# Reshaping a minibinder against a bacterial DUF4258 protein

The surface this binder covers is largely hydrophobic, running from the end of a helix, across a few strands, to a loop with two consecutive prolines. It belongs to a bacterial DUF4258 domain-containing protein. All structures and binding effects described here are computed predictions, not measurements.

Target sequence: MIQKSIEQYEVVESIMSGEIIEEYPQDKYSPSCLIYGKTRAGRELHVQVSLPPKVVVITTYPPNPDEWIDGRIRRPK

Starting binder, 73 residues: PLLSEREAERMREEAFREAERQMDAASSYDEKARIKKRFMARVREIAREAGLGKKFVRKGYLALVRQALRASQ

The two are predicted to dock like this:
């Protein structure tokens, strides 16, 4: 099995074309939000970024369809 | 209802451009952080005056995220 890594340009493309779908104001490290976006190649990504004053990418991953509808709506458990 | 949605969108865009100019002139991380916080407070004020909700405010956050990304390139 080959695990497809996520390149920096893919994260940039997703942020530039995407939208914020959740906020986490109670994140234990810093407040953050979750961005849903697509790369130019059509790859769907979630990008978690911290919010001002510091803006950093915390994590990124392709959304799990078992947990998300269309990558945007969190499924109930 | 003091503002239409189109007017609110223009005001958010103008506020963002002003915040960008201020951040470009700022010399410290703390000064940039204060500018970002003031910008978000302004966006929330505009949203309130236009009767707009969190989707409108999120676009202000996204503008700041995108600005930070461009500044790192």
């Amino acid at each position: 099995m080959i695990q497809k890594s996520i390149e920096q340009y893919e994260v940039v493309e997703s942020i530039m074309s995407g939208e914020i779908i959740e906020e986490y104001p109670q994140d234990k490290y810093s407040p953050s939000c979750l961005i849903y976006g697509k790369t130019r190649a059509g790859r769907e990504l979630h990008v978690q970024v911290s919010l001002p004053p510091k803006v950093v990418v915390i994590t990124t991953y392709p959304p799990n369809p078992d947990e998300w509808i269309d990558g945007r709506i969190r499924r109930p458990k | 209802p003091l503002l239409s949605e189109r007017e609110a969108e223009r005001m958010r865009e103008e506020a963002f451009r002003e915040a960008e100019r201020q951040m470009d002139a700022a010399s410290s991380y703390d000064e940039k952080a204060r500018i970002k916080k003031r910008f978000m407070a302004r966006v929330r004020e505009i949203a309130r005056e236009a009767g707009l909700g969190k989707k409108f405010v999120r676009k202000g956050y996204l503008a700041l995220v995108r600005q930070a990304l461009r500044a790192s390139q």

The binder's third helix lies across target Ile15, Met16, Ile20, Val49 and Val55, while its second helix meets target Pro52 and Pro53. Each variant is made from the best design so far, called the template, and compared with it.

## R66V

Q: Binder Arg66, on the third helix, rests against target Met16 and hydrogen-bonds to the target backbone at Ile15, Met16 and Gly18. What happens with valine here?

A: The variant is predicted to bind more weakly, so the template stays. Valine still touches Met16, but its side chain cannot form hydrogen bonds, which probably accounts for the loss.

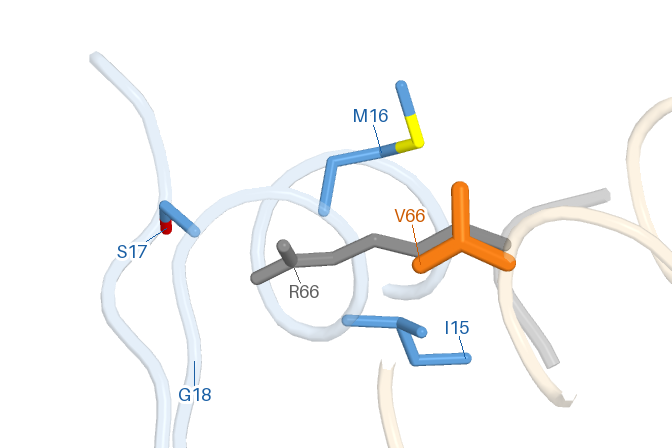
R66V beside target Ile15, Met16 and Gly18, with the old side chain gray, the new one orange and target residues blue. The close-ups each come from a single predicted structure, whose polar contacts are dashed; the discussion ignores those that don't recur across predictions.

## R66L

Q: Leucine reaches farther than valine. How does it fare in place of binder Arg66, against target Met16 and the nearby backbone?

A: It scores far below the template. Leucine touches both target Ile15 and Met16, but this nonpolar contact apparently cannot replace the backbone hydrogen bonds.

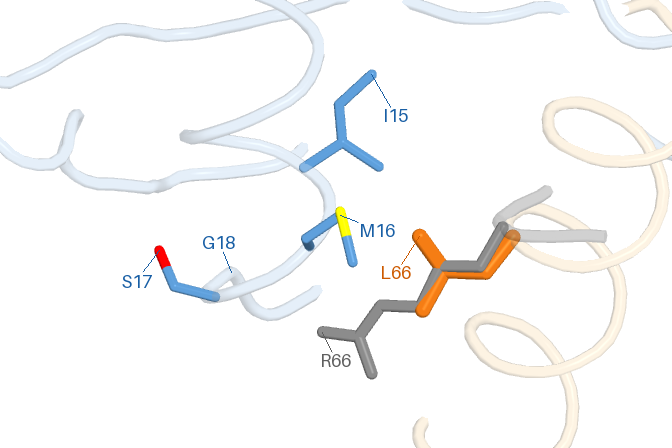
R66L with target Ile15, Met16, Ser17 and Gly18.

## R66Y

Q: Tyrosine offers a ring and a hydroxyl group. What does it do where binder Arg66 meets the end of the target helix?

A: It is expected to hurt a great deal. The tyrosine cannot be placed with confidence, so its contacts offer no firm explanation, though losing arginine's hydrogen bonds is a plausible cost.

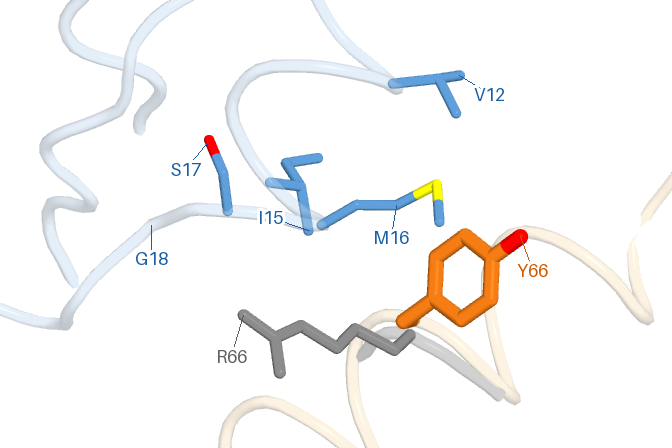
R66Y near target Val12, Ile15, Met16 and Gly18.

## L69K

Q: One helical turn along, binder Leu69 lies against target Ile15 and Met16. What if it becomes lysine?

A: Predicted binding weakens, and leucine stays. Lysine keeps the contact with Ile15 but loses Met16, and its charge is probably unwelcome on this nonpolar patch.

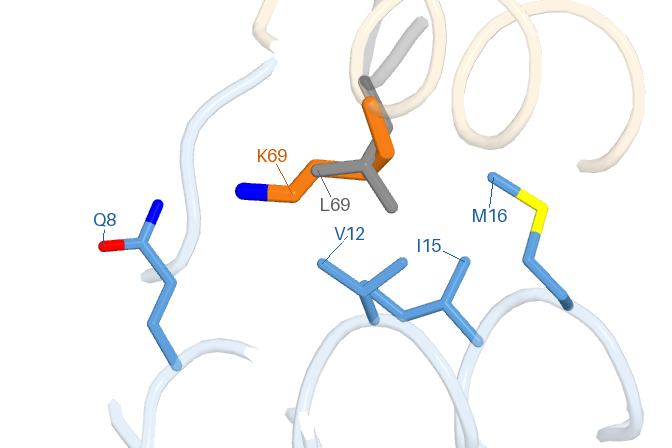
L69K with target Gln8, Val12, Ile15 and Met16.

## R66N

Q: Binder Arg66 donates hydrogen bonds to the target backbone around Met16. Asparagine is also a donor, so how does it compare?

A: This variant is predicted to bind much more weakly. Asparagine touches Met16 without bonding to the backbone, likely because it is too short. Binder Lys36 also loses its hydrogen bond to the backbone of target Pro53.

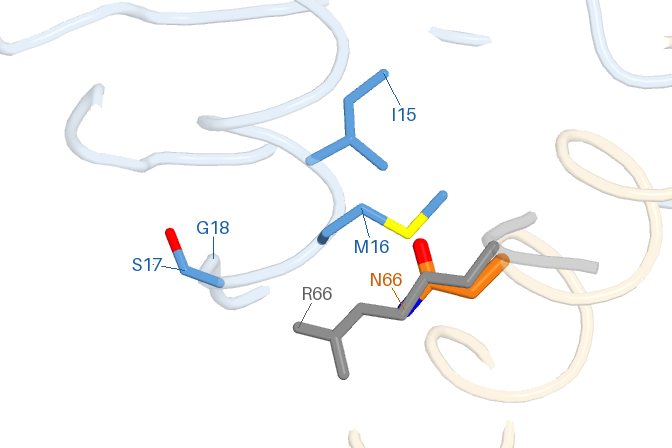
R66N beside target residues Ile15 through Gly18.

## L69H

Q: Suppose histidine replaces binder Leu69 against target Ile15 and Met16. Which way does the prediction move?

A: The variant scores below the template. Like lysine, histidine touches only Ile15, which again suggests that a polar side chain suits this spot poorly.

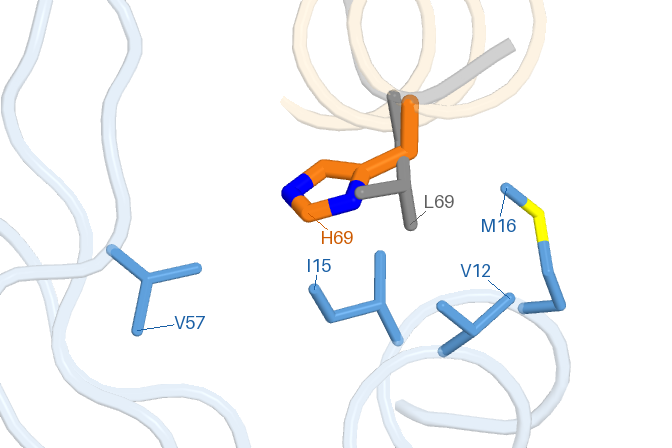
L69H with target Val12, Ile15, Met16 and Val57.

## Q22R

Q: Binder Gln22 sits on the first helix and makes no consistent contact with the target. What does arginine do there?

A: It is expected to help, and Q22R joins the template. Arg22 has no lasting target contact either. Elsewhere, binder Lys36 shifts its packing from target Pro52 to Pro53, and binder Val65 loses touch with target Val49. These changes do not clearly explain the gain.

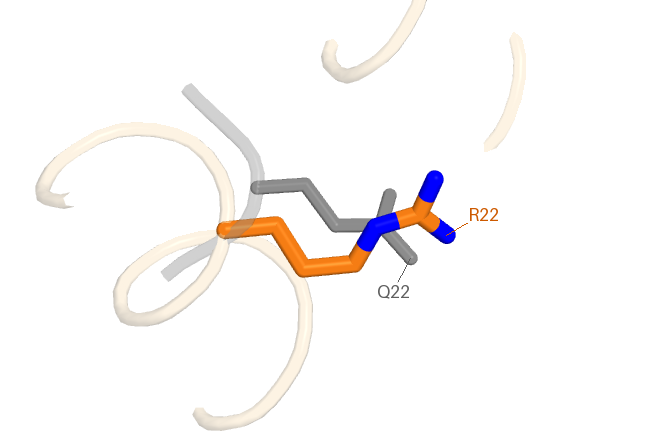
Q22R, with no target residue near enough to be drawn.

## V65I

Q: In this template, binder Val65 on the third helix touches target Val55. What follows when isoleucine adds one carbon?

A: The variant is predicted to bind much more tightly, so V65I is carried forward alongside Q22R. Ile65 reaches target Val49 and Pro52 as well as Val55. It probably fills a hydrophobic space that valine leaves partly empty, while keeping the same branching near the backbone.

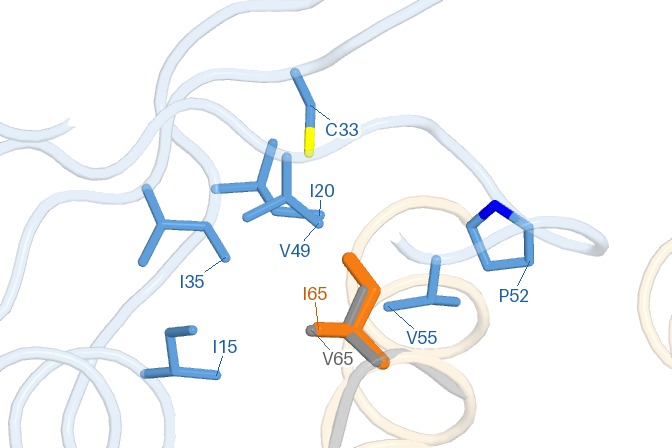
V65I among target Ile15, Ile20, Ile35, Val49, Pro52 and Val55.

## R66K

Q: Binder Arg66 bonds to the backbone of target Ile15, Met16 and Gly18. How does lysine, another long, positive side chain, compare?

A: It scores about level with the template, which keeps arginine. Lysine lies against Met16 and hydrogen-bonds to its backbone. Carbonyl oxygens are exposed where a helix ends, and a positive donor long enough to reach them appears to be what matters.

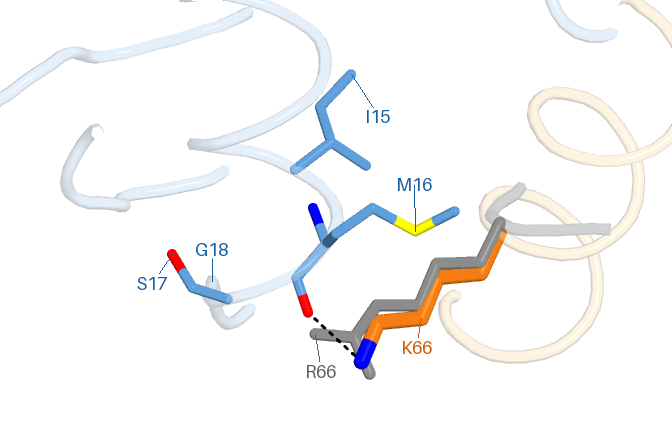
R66K next to target Ile15, Met16, Ser17 and Gly18.

## Y61Q and I65V

Q: On the binder's third helix, Tyr61 touches target Leu51 and Pro52, while Ile65 touches target Val49, Pro52 and Val55. What if they become glutamine and valine, respectively?

A: The pair scores far below the template. Gln61 only grazes target Ile20, Glu23 and Leu51, and Val65 no longer reaches Pro52. Reduced hydrophobic packing is the likely cause. Since I65V undoes a large predicted gain, glutamine's own effect cannot be separated out.

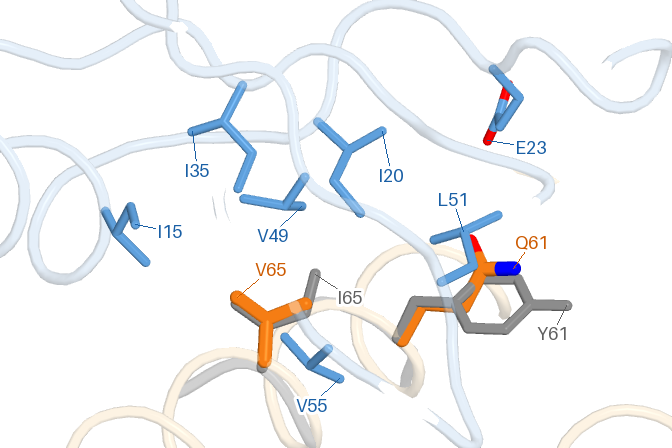
Y61Q and I65V with target Ile20, Glu23, Val49, Leu51 and Val55.

## L64A

Q: Binder Leu64, also on the third helix, leans on target Pro52. What comes of trimming it to alanine?

A: Much weaker binding is predicted. Alanine still touches Pro52, but the binder's second helix changes its contacts: Ala33 and Lys37 lose target Pro53, and Lys36 moves its hydrogen bond from the backbone of Pro53 to that of target Leu51. Leucine's bulk may keep the two helices seated around the loop.

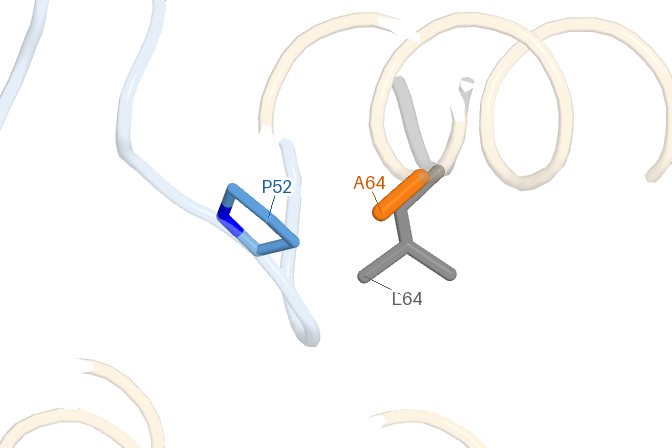
L64A beside target Pro52.

## L69A

Q: And what does the same trimming do at binder Leu69, which touches target Ile15 and Met16?

A: Predicted binding is essentially unchanged, and the template keeps leucine. Alanine touches only Ile15, while binder Ile65 and Arg66 gain packing against that residue and binder Arg70 reaches Met16. These neighbours may compensate. Set beside lysine and histidine, alanine suggests that polarity costs more here than lost bulk.

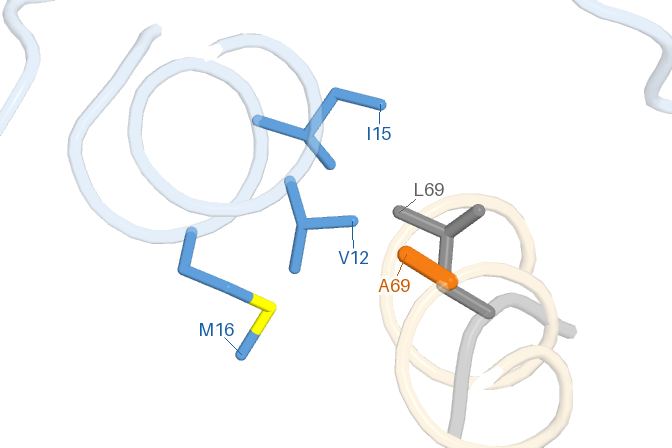
L69A with target Val12, Ile15 and Met16.

## K36R

Q: Binder Lys36, on the second helix, lies against target Pro53 and hydrogen-bonds to its backbone. What happens when arginine supplies the same charge?

A: The substitution is expected to hurt badly. Arg36 touches target Pro52 in place of Pro53, the hydrogen bond disappears, and binder Ile65 loses Pro52. The broader guanidinium group may fit poorly beside the loop.

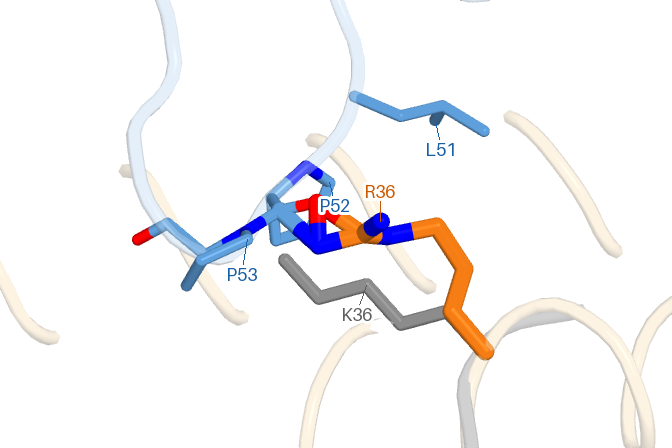
K36R near target Leu51, Pro52 and Pro53, with the old binder overlaid on the new pose.

## R66F

Q: Phenylalanine brings a large nonpolar ring. How does it do in place of binder Arg66, against target Met16 and the surrounding backbone?

A: It scores far below the template. The ring touches Met16 but offers the backbone no hydrogen bond, probably the same shortcoming as in valine and leucine. Binder Arg58 also loses a hydrogen bond to the backbone of target Ile20 and its contact with target Ile21.

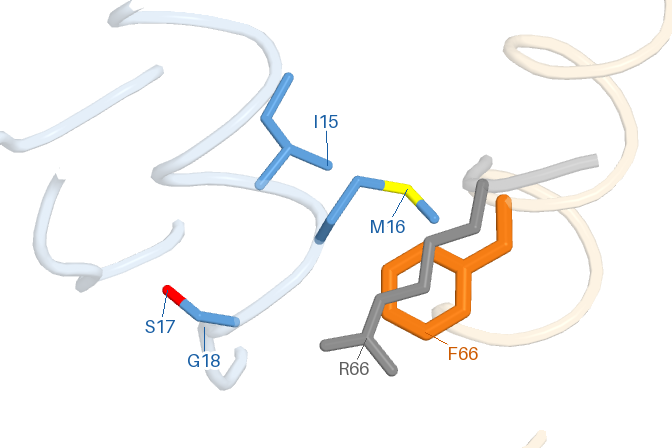
R66F alongside target Ile15, Met16, Ser17 and Gly18.

## Y61L and L69I

Q: Binder Tyr61 touches target Leu51 and Pro52, and binder Leu69 touches target Ile15 and Met16. What if they become leucine and isoleucine, respectively?

A: The variant is predicted to bind more tightly, and both substitutions enter the template. Leu61 keeps Pro52 and trades Leu51 for target Ile20, while Ile69 adds target Val12 and Val55. Binder Tyr29 and Lys32 gain contact with target Pro53, as binder Lys36 gives up its hydrogen bond there and moves to Pro52. A closer hydrophobic fit is the likely reason, though neither substitution can be credited alone.

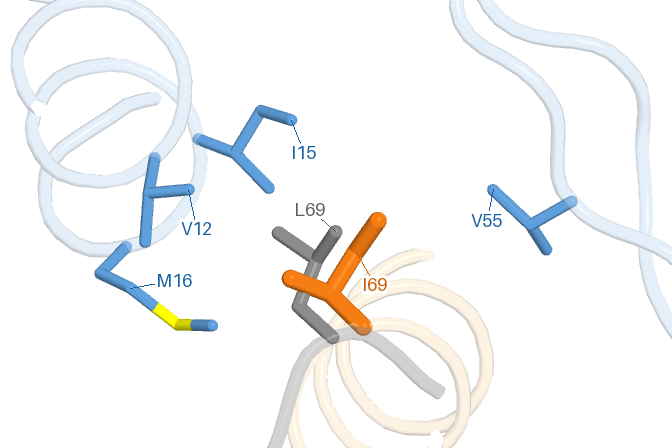
The L69I substitution with target Val12, Ile15, Met16 and Val55.

## L62M

Q: Binder Leu62, on the third helix, covers Ile20 and Ile35 of the target's strands. What does the longer, more flexible methionine change?

A: The variant scores about the same, so leucine stays. Methionine keeps those partners and adds target Ile15, Gly18 and Glu19. The cost of holding a flexible side chain still may offset the wider contact.

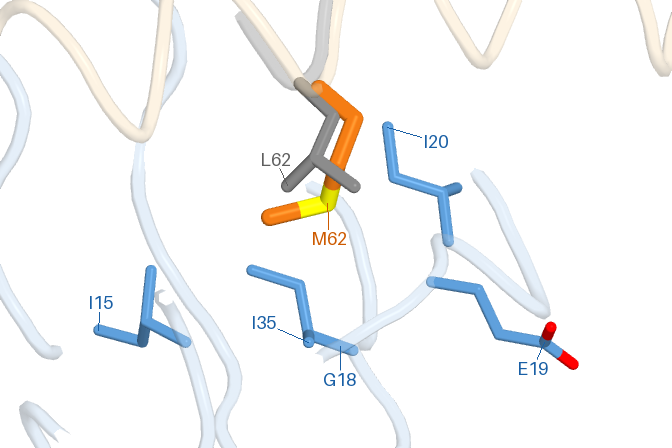
L62M among target Ile15, Gly18, Glu19, Ile20 and Ile35.

## K32W

Q: Binder Lys32, on the second helix, now touches target Pro53. Aromatic rings often stack on prolines, so how does tryptophan fare?

A: It is predicted to bind much more weakly, and lysine stays. Trp32 finds no stable contact with the target, and binder Ile69 loses target Val55, although binder Lys36 regains its hydrogen bond to Pro53. The bulky ring may disturb how the binder sits, but the contacts do not explain so large a drop.

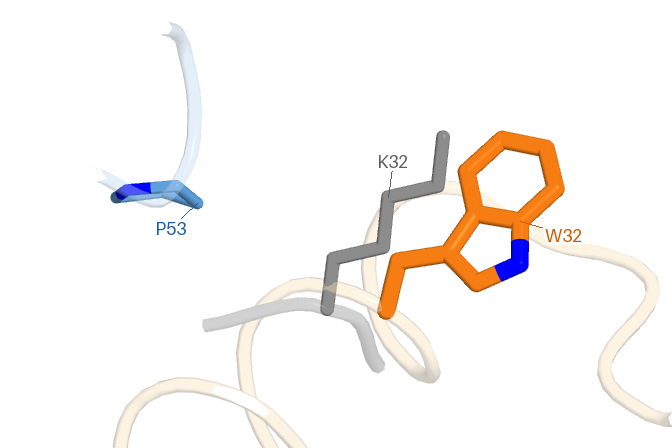
K32W beside target Pro53.

## What this target wants from a binder

The best design carries Q22R, Y61L, V65I and L69I. It is predicted to bind much more tightly than the starting binder, and its interface is modelled with confidence.

Final sequence: PLLSEREAERMREEAFREAERRMDAASSYDEKARIKKRFMARVREIAREAGLGKKFVRKGLLALIRQAIRASQ

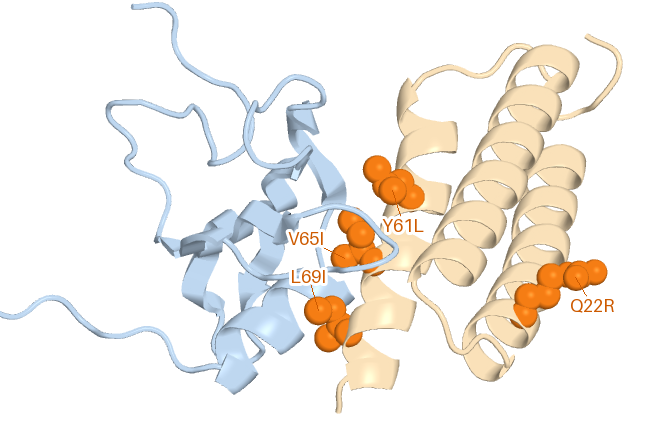
The final complex, with the target pale blue, the binder pale orange and the side chains that differ from the start as orange spheres.

The predictions favor an aliphatic face on the binder's third helix. Isoleucine at 65, against target Val49, Pro52 and Val55, gives the clearest single gain. Around it, binder Leu61 and Leu62 cover target Ile20, Leu64 supplies bulk at target Pro52, and Ile69 meets the target helix. Position 69 tolerates alanine, and the benefit of Leu61 and Ile69 is shown only as a pair.

At the end of the target helix, the predictions favor a long, positive hydrogen-bond donor at binder position 66, either arginine or lysine. Binder Arg58 forms a salt bridge with target Glu23, though its contribution is untested. On the second helix, binder Tyr29, Lys32, Ala33 and Lys36 line the target's proline loop. Away from the interface, binder Arg22 is favored for reasons that remain unclear.

The predictions argue against short or uncharged side chains at binder position 66, lysine or histidine at 69, shrinking 64 or 65, and tryptophan at 32 or arginine at 36.